Q: The target is a bacterial ACP S-malonyltransferase, with this sequence: MKGILADNDVQGILTALVSIWLSETWRDLWIELNCSLETFPSLDLPRNASDAVVWEACQNHQIVLITGNRNAESPESLEATIRSLNRPDSLPVFTFSNPKRVLKDRGYANLVAERLLDYLMSVQDYRGTGRIYVP

The starting minibinder has this sequence: QELSPEEQRRERNRRHAAARQKGREEKLARLLAEMREIEENGGDPEEYRRLLSIAEAVMEMMARDQ

Folding the sequences together gives this model.
């Protein structure tokens, strides 16, 4: 795993989690992961890229995709993409169960930050899983 | 035997929790081994302190999941 990409609707949530990871408690673990924070421009992705395009770009660059909690409603949806393309060595997608609560509830934000950091620490054990909801 | 959707979710959650615990235990063991090696070989004390800080973070995760 090289890094992580937040989907368009959760970029502010990831920024909040990074602030928690940079705290004294988590900072050295976060730095140890050596995890890049990618953006759509850094991966040459248009802002309106389909879920399939984003997922494939992330796999090709060894980037973990982080998304908001959405239902599969189209053939190009993330759910449909994972169902058809996920392989045993594919990096997982992490999806926030309740993204709005992260910005409104400090205890919840701390729980989500800790759990996602824990998943990233052991991300190799989750290859092939497809989608994992956080916390 | 076929599990219900709810039973499938619970089983998946158990597998993920076990994988998290295993990951923490493996990371902690590796950190402690590296720290021990620094002590035995007279290595960099700042590296020792960095590894200790990481180990304390891993132990905090383990304590919260009780």
């Amino acid at each position: 795993m090289k890094g992580i990409l937040a989907d368009n609707d959760v970029q502010g949530i990831l920024t909040a989690l990074v602030s928690i990871w940079l705290s004294e408690t988590w900072r050295d673990l976060w730095i140890e992961l050596n995890c890049s924070l990618e953006t759509f421009p850094s991966l040459d992705l248009p802002r309106n890229a389909s879920d399939a395009v984003v997922w494939e770009a992330c796999q090709n660059h060894q980037i973990v995709l982080i998304t908001g909690n959405r239902n599969a409603e189209s053939p190009e949806s993330l759910e449909a993409t994972i169902r058809s393309l996920n392989r045993p060595d594919s990096l997982p997608v992490f999806t926030f169960s309740n993204p709005k609560r992260v910005l409104k509830d400090r205890g919840y934000a701390n729980l989500v930050a800790e759990r996602l950091l824990d998943y990233l620490m052991s991300v190799q054990d989750y290859r092939g899983t497809g989608r994992i909801y956080v916390p | 035997q076929e599990l219900s959707p709810e039973e499938q979710r619970r089983e998946r959650n158990r597998r993920h929790a076990a994988a998290r615990q295993k990951g923490r235990e493996e990371k902690l063991a590796r950190l402690l081994a590296e720290m021990r090696e620094i002590e035995e070989n007279g290595g960099d004390p700042e590296e020792y302190r960095r590894l200790l800080s990481i180990a304390e973070a891993v132990m905090e995760m383990m304590a919260r999941d009780q």

All structures and binding effects here come from computation, not measurement.

The first candidate is A19P+M61Q. Binder Ala19 rests on target Tyr126, and binder Met61 lies against target Trp26, Leu29, Glu114, Leu117 and Asp118. What happens?

A: Computed binding goes down sharply, so the starting design remains the template, the best design so far. No reliable binding arrangement emerges. Proline may disrupt the first helix, and polar glutamine may suit Met61's largely hydrophobic surroundings poorly, but their effects cannot be separated.

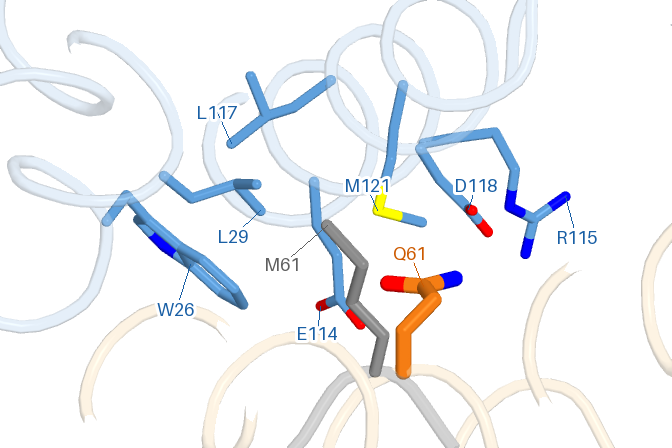
M61Q laid onto the earlier pose, with the old side chain gray, the new one orange, and target residues including Trp26, Leu29 and Leu117 blue. These views use one predicted model apiece and draw its polar contacts as dashes; some don't hold up in repeat predictions, and the text doesn't count them.

Q: What about G23Q+R24Y? Binder Gly23 just grazes target Ser122 and Asp125, while binder Arg24 forms a salt bridge with target Asp118, near target Arg115.

A: The pair is computed to be very unfavorable, and the binder's placement becomes uncertain. Tyrosine cannot supply the charge for that bridge, and glutamine may need more room than glycine leaves.

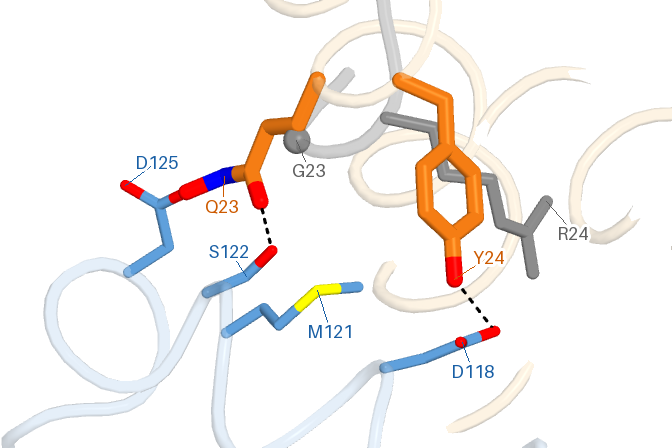
G23Q+R24Y beside target Asp118, Met121, Ser122 and Asp125.

Q: Binder Gln8, early in the first helix, has no consistent contact with the target. How does Q8E fare?

A: Computed binding goes up greatly, and this candidate becomes the template. Glu8 makes no lasting contact either, so the contacts do not explain the gain. A negative charge near a helix's amino end can stabilize it, which is one possibility.

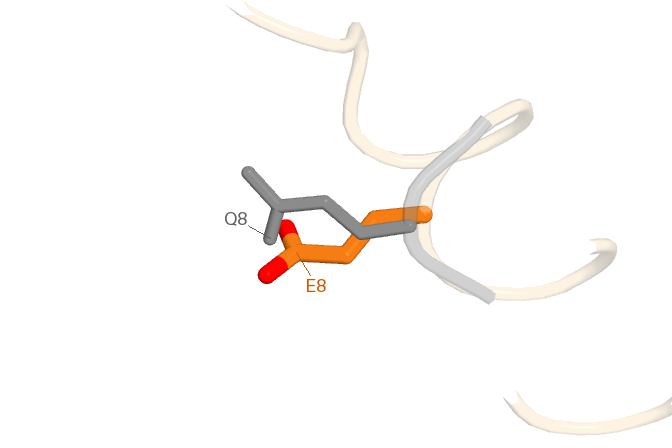
Q8E, with no target residue near enough to draw.

Q: R50M+R64Y changes the second helix, where binder Arg50 and Arg64 form salt bridges with target Glu32 and Glu114, respectively. What is the result?

A: It is far inferior to the Q8E template by the score, with no dependable pose. Both replacements are neutral, so losing one or both charge pairs is a plausible cause.

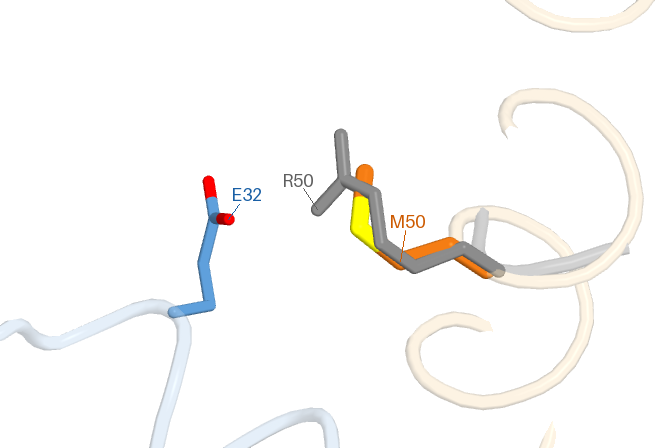
R50M laid onto the earlier pose, beside target Glu32.

Q: In the same helix, binder Ala57 touches target Trp26 and Leu29, and binder Glu60 also meets that tryptophan. What does A57I+E60Y do?

A: Computed binding drops steeply. Both new residues keep those partners, and Ile57 adds target Asp28. However, binder Arg24, Ile54 and Met61 lose their packing against target Asp118, Leu29 and Leu117, respectively. The extra bulk may prop the surfaces apart, gaining a local contact at the expense of others.

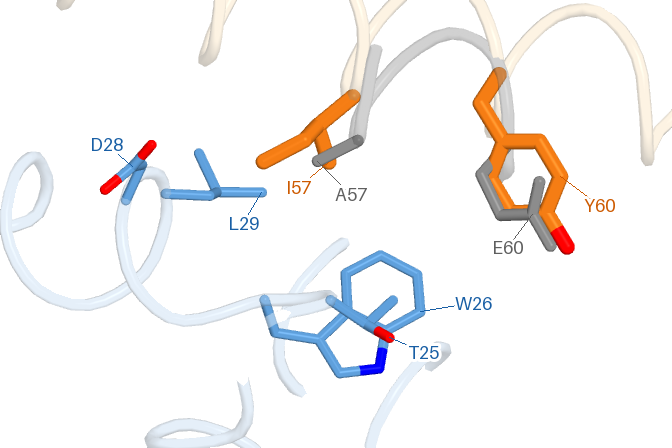
A57I+E60Y with target Thr25, Trp26, Asp28 and Leu29.

Q: And H16N+R20Y? Binder His16 lies against target Ile132. Binder Arg20 contacts target Arg115, Asp118 and Tyr119, with a hydrogen bond to Tyr119 and a backbone hydrogen bond to target Tyr126.

A: This is computed to be strongly unfavorable, and no clear complex is predicted. A rigid tyrosine probably cannot reproduce arginine's spread of interactions, though the smaller asparagine could also contribute.

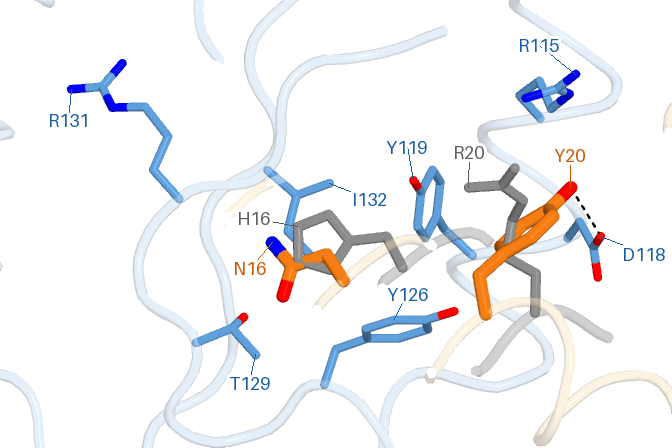
H16N+R20Y among target residues including Asp118, Tyr119, Tyr126 and Ile132.

Q: H16M+G23Q replaces the binder histidine on target Ile132 and the glycine near target Ser122 and Asp125. How does it compare?

A: By the score it is much inferior, and the binder finds no settled position. Both candidates containing G23Q fare badly, which fits crowding there, but each carries another substitution that could be responsible.

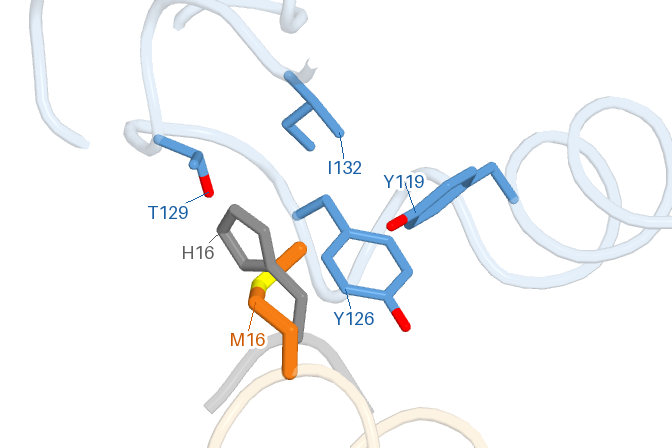
H16M near target Tyr119, Tyr126, Thr129 and Ile132.

Q: What about R20K alone, at the binder arginine that hydrogen-bonds to target Tyr119 and Tyr126?

A: Computed binding falls a long way, leaving no trustworthy pose. Lysine keeps the positive charge, so charge alone seems insufficient. The site probably depends on arginine's reach and its flat guanidinium group, which can donate hydrogen bonds in several directions.

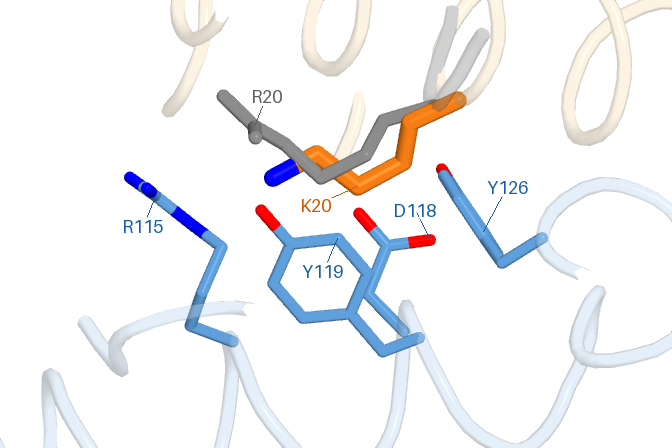
R20K laid onto the earlier pose, with target Arg115, Asp118, Tyr119 and Tyr126.

Q: In the template, binder Arg24 lies along target Met121 and pairs with target Asp118. What comes of R24H?

A: The substitution is computed to be highly unfavorable, and the binding geometry is unresolved. Histidine is shorter and mostly uncharged at neutral pH, so it probably cannot sustain the salt bridge.

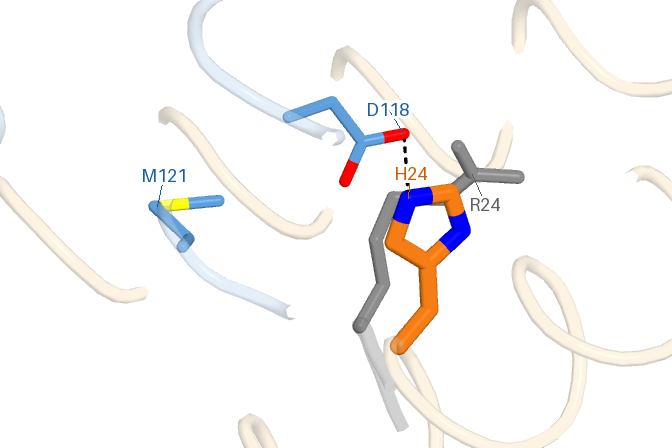
R24H beside target Asp118 and Met121.

Q: R50N+E60W alters the binder's bridge to target Glu32 and its contact with target Trp26. What is predicted?

A: Computed binding goes down heavily. The binder adopts a different pose, with its Asn50 on target Arg106 and its Trp60 on target Leu111. Losing the bridge, adding a large ring, or both may disfavor the original arrangement.

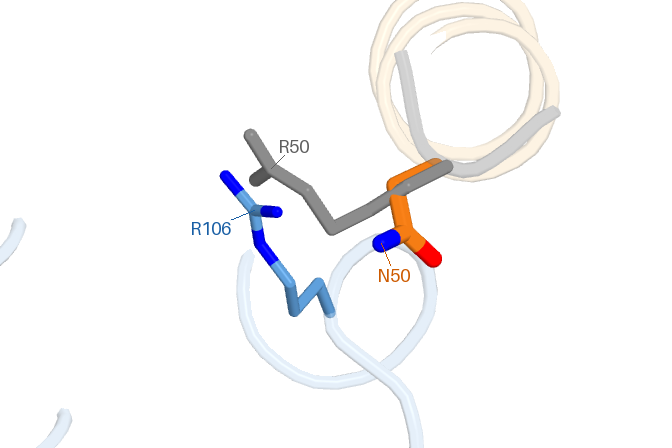
R50N near target Arg106, with the old binder laid onto the new pose.

Q: How does A57M do, where the binder's alanine sits against target Trp26 and Leu29?

A: It is far inferior by the score, with no convincing placement. This single substitution suggests that the space fits only a small side chain, however hydrophobic a larger one is. The earlier candidate containing A57I agrees with that reading.

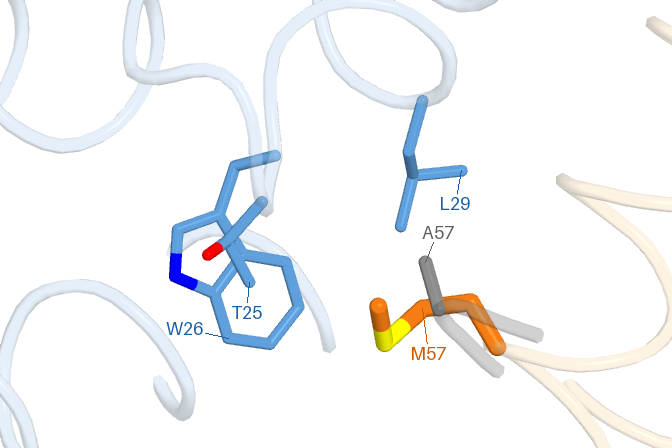
A57M with target Thr25, Trp26 and Leu29.

Q: Next is H16F+R36K. Binder His16 touches target Ile132, while binder Arg36 has no regular target partner. What happens?

A: The combination is computed to be very unfavorable, and the pose is too uncertain to read. Phenylalanine keeps a ring but lacks histidine's polar nitrogens, which may matter. Still, none of the His16 replacements comes alone, so its importance remains an inference.

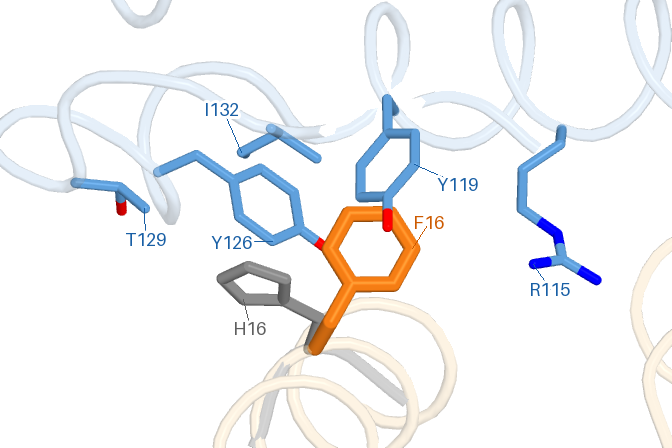
H16F laid onto the earlier pose, near target residues including Tyr119, Tyr126 and Ile132.

Q: What does R24I do at the binder position that meets target Asp118 and Met121?

A: Computed binding again goes down sharply, without a well-defined complex. Isoleucine might suit the methionine, but it offers the aspartate no charge. As with histidine, the likely shortfall is the lack of a long, positive side chain.

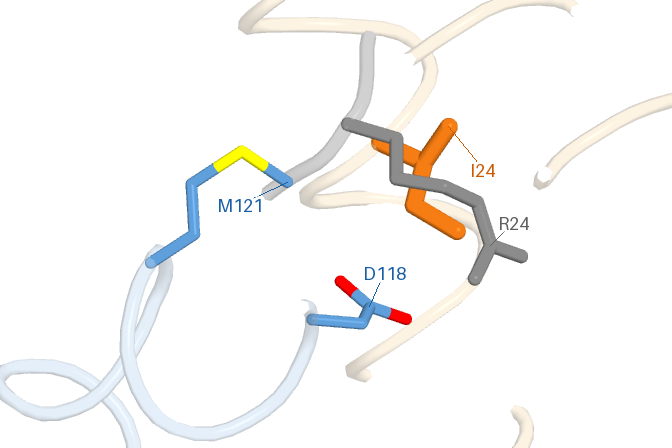
R24I next to target Asp118 and Met121.

Q: E60L+R64H replaces binder Glu60, on target Trp26, and binder Arg64, which bridges to target Glu114. How does it fare?

A: It is superior by the score and becomes the template, keeping Q8E. Leu60 rests on Trp26, and His64 touches Glu114 with a hydrogen bond in place of the salt bridge. Binder Met61 loses contact with target Leu29. Leucine may suit the tryptophan's nonpolar face while histidine preserves a polar link, but neither can be credited alone.

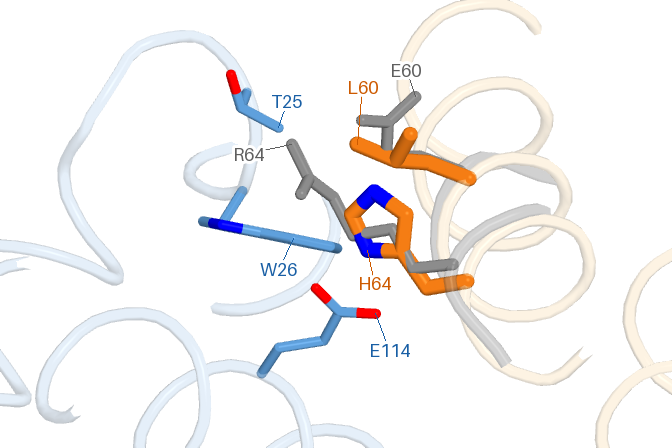
E60L+R64H with target Thr25, Trp26 and Glu114.

Q: And R24K+E56K? Binder Arg24 still pairs with target Asp118, and binder Glu56 makes no persistent target contact.

A: Computed binding goes up, and both substitutions join the template. Lys24 keeps the salt bridge and also touches target Met121, while binder Arg20 gains its own bridge to Asp118. Lysine seems to supply the length and charge this site favors. Lys56 has no steady partner, though it could contribute through overall charge.

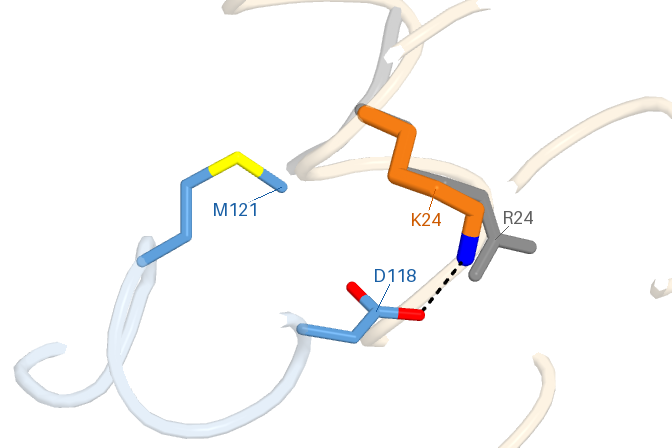
R24K beside target Asp118 and Met121.

Q: K24V+I54V changes that binder lysine on target Asp118 and Met121, along with binder Ile54, which contacts target Asp28, Leu29 and Glu32. What follows?

A: The pair is computed to be unfavorable, so the template stays. Val24 retains only Met121, Val54 no longer reaches Glu32, and binder Asp65 loses its salt bridge to target Arg115. Lost charge pairing and thinner packing could both play a part.

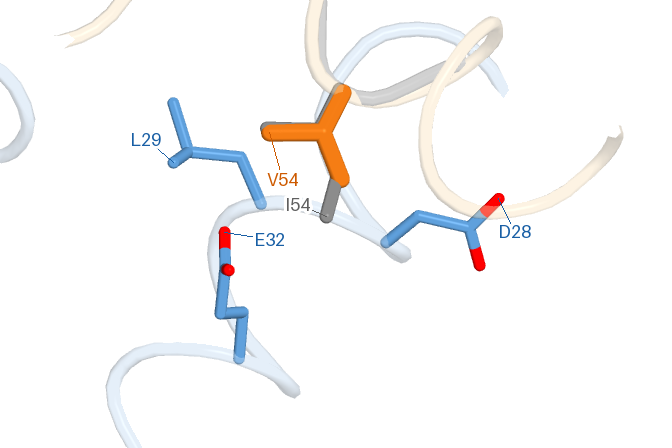
I54V with target Asp28, Leu29 and Glu32.

Q: Binder Ser53 touches target Asp28 and hydrogen-bonds to it. What about S53T?

A: Computed binding goes down by a large margin. Thr53 still touches Asp28, but the hydrogen bond is gone. Binder Arg49 and Arg50 gain contacts with target Glu32, as binder Val58 does with target Met121. Meanwhile, binder His16, Ala19 and Arg20 lose packing against target Ile132, Tyr126 and Arg115, respectively. The added methyl group may shift the binder enough to loosen its first helix.

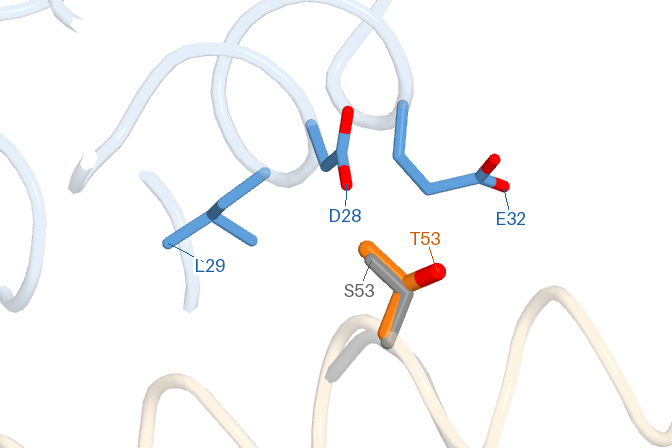
S53T near target Asp28, Leu29 and Glu32, with the old binder laid onto the new pose.

Q: Which design is best overall?

A: The template carrying Q8E+R24K+E56K+E60L+R64H is far superior to the start by the score. Its interface is confidently predicted, with binder Met61 again touching target Leu29.

Its sequence is: QELSPEEERRERNRRHAAARQKGKEEKLARLLAEMREIEENGGDPEEYRRLLSIAKAVMLMMAHDQ

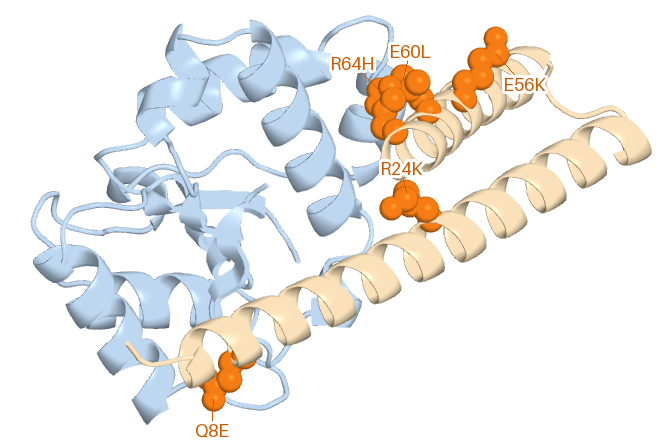
The whole final complex, with the target pale blue, the binder pale orange, and side chains that differ from the start as orange spheres.

Q: What does this target want from a binder?

A: On the binder's first helix, the predictions favor arginine at 20, engaging target Asp118, Tyr119 and Tyr126, and a long, positive side chain at 24 for target Asp118 and Met121. Binder His16 and Ala19 cover the target's Tyr126 region, and binder Lys27 pairs with target Glu32.

On the second helix, they favor nonpolar packing around target Trp26 and Leu29, supplied by binder Ile54, a small Ala57, Leu60 and Met61. Polar links surround this patch: binder Arg50, Ser53, His64 and Asp65 meet target Glu32, Asp28, Glu114 and Arg115, respectively. Away from the interface, binder Glu8 is favored for reasons the contacts do not reveal.

The clearest things to avoid in the binder, by these predictions, are bulk at 57, loss of positive charge at 24, and even the seemingly mild R20K and S53T. Preferences at 16, 19, 23, 50, 54, 60, 61 and 64 are less certain, because those positions change only in pairs.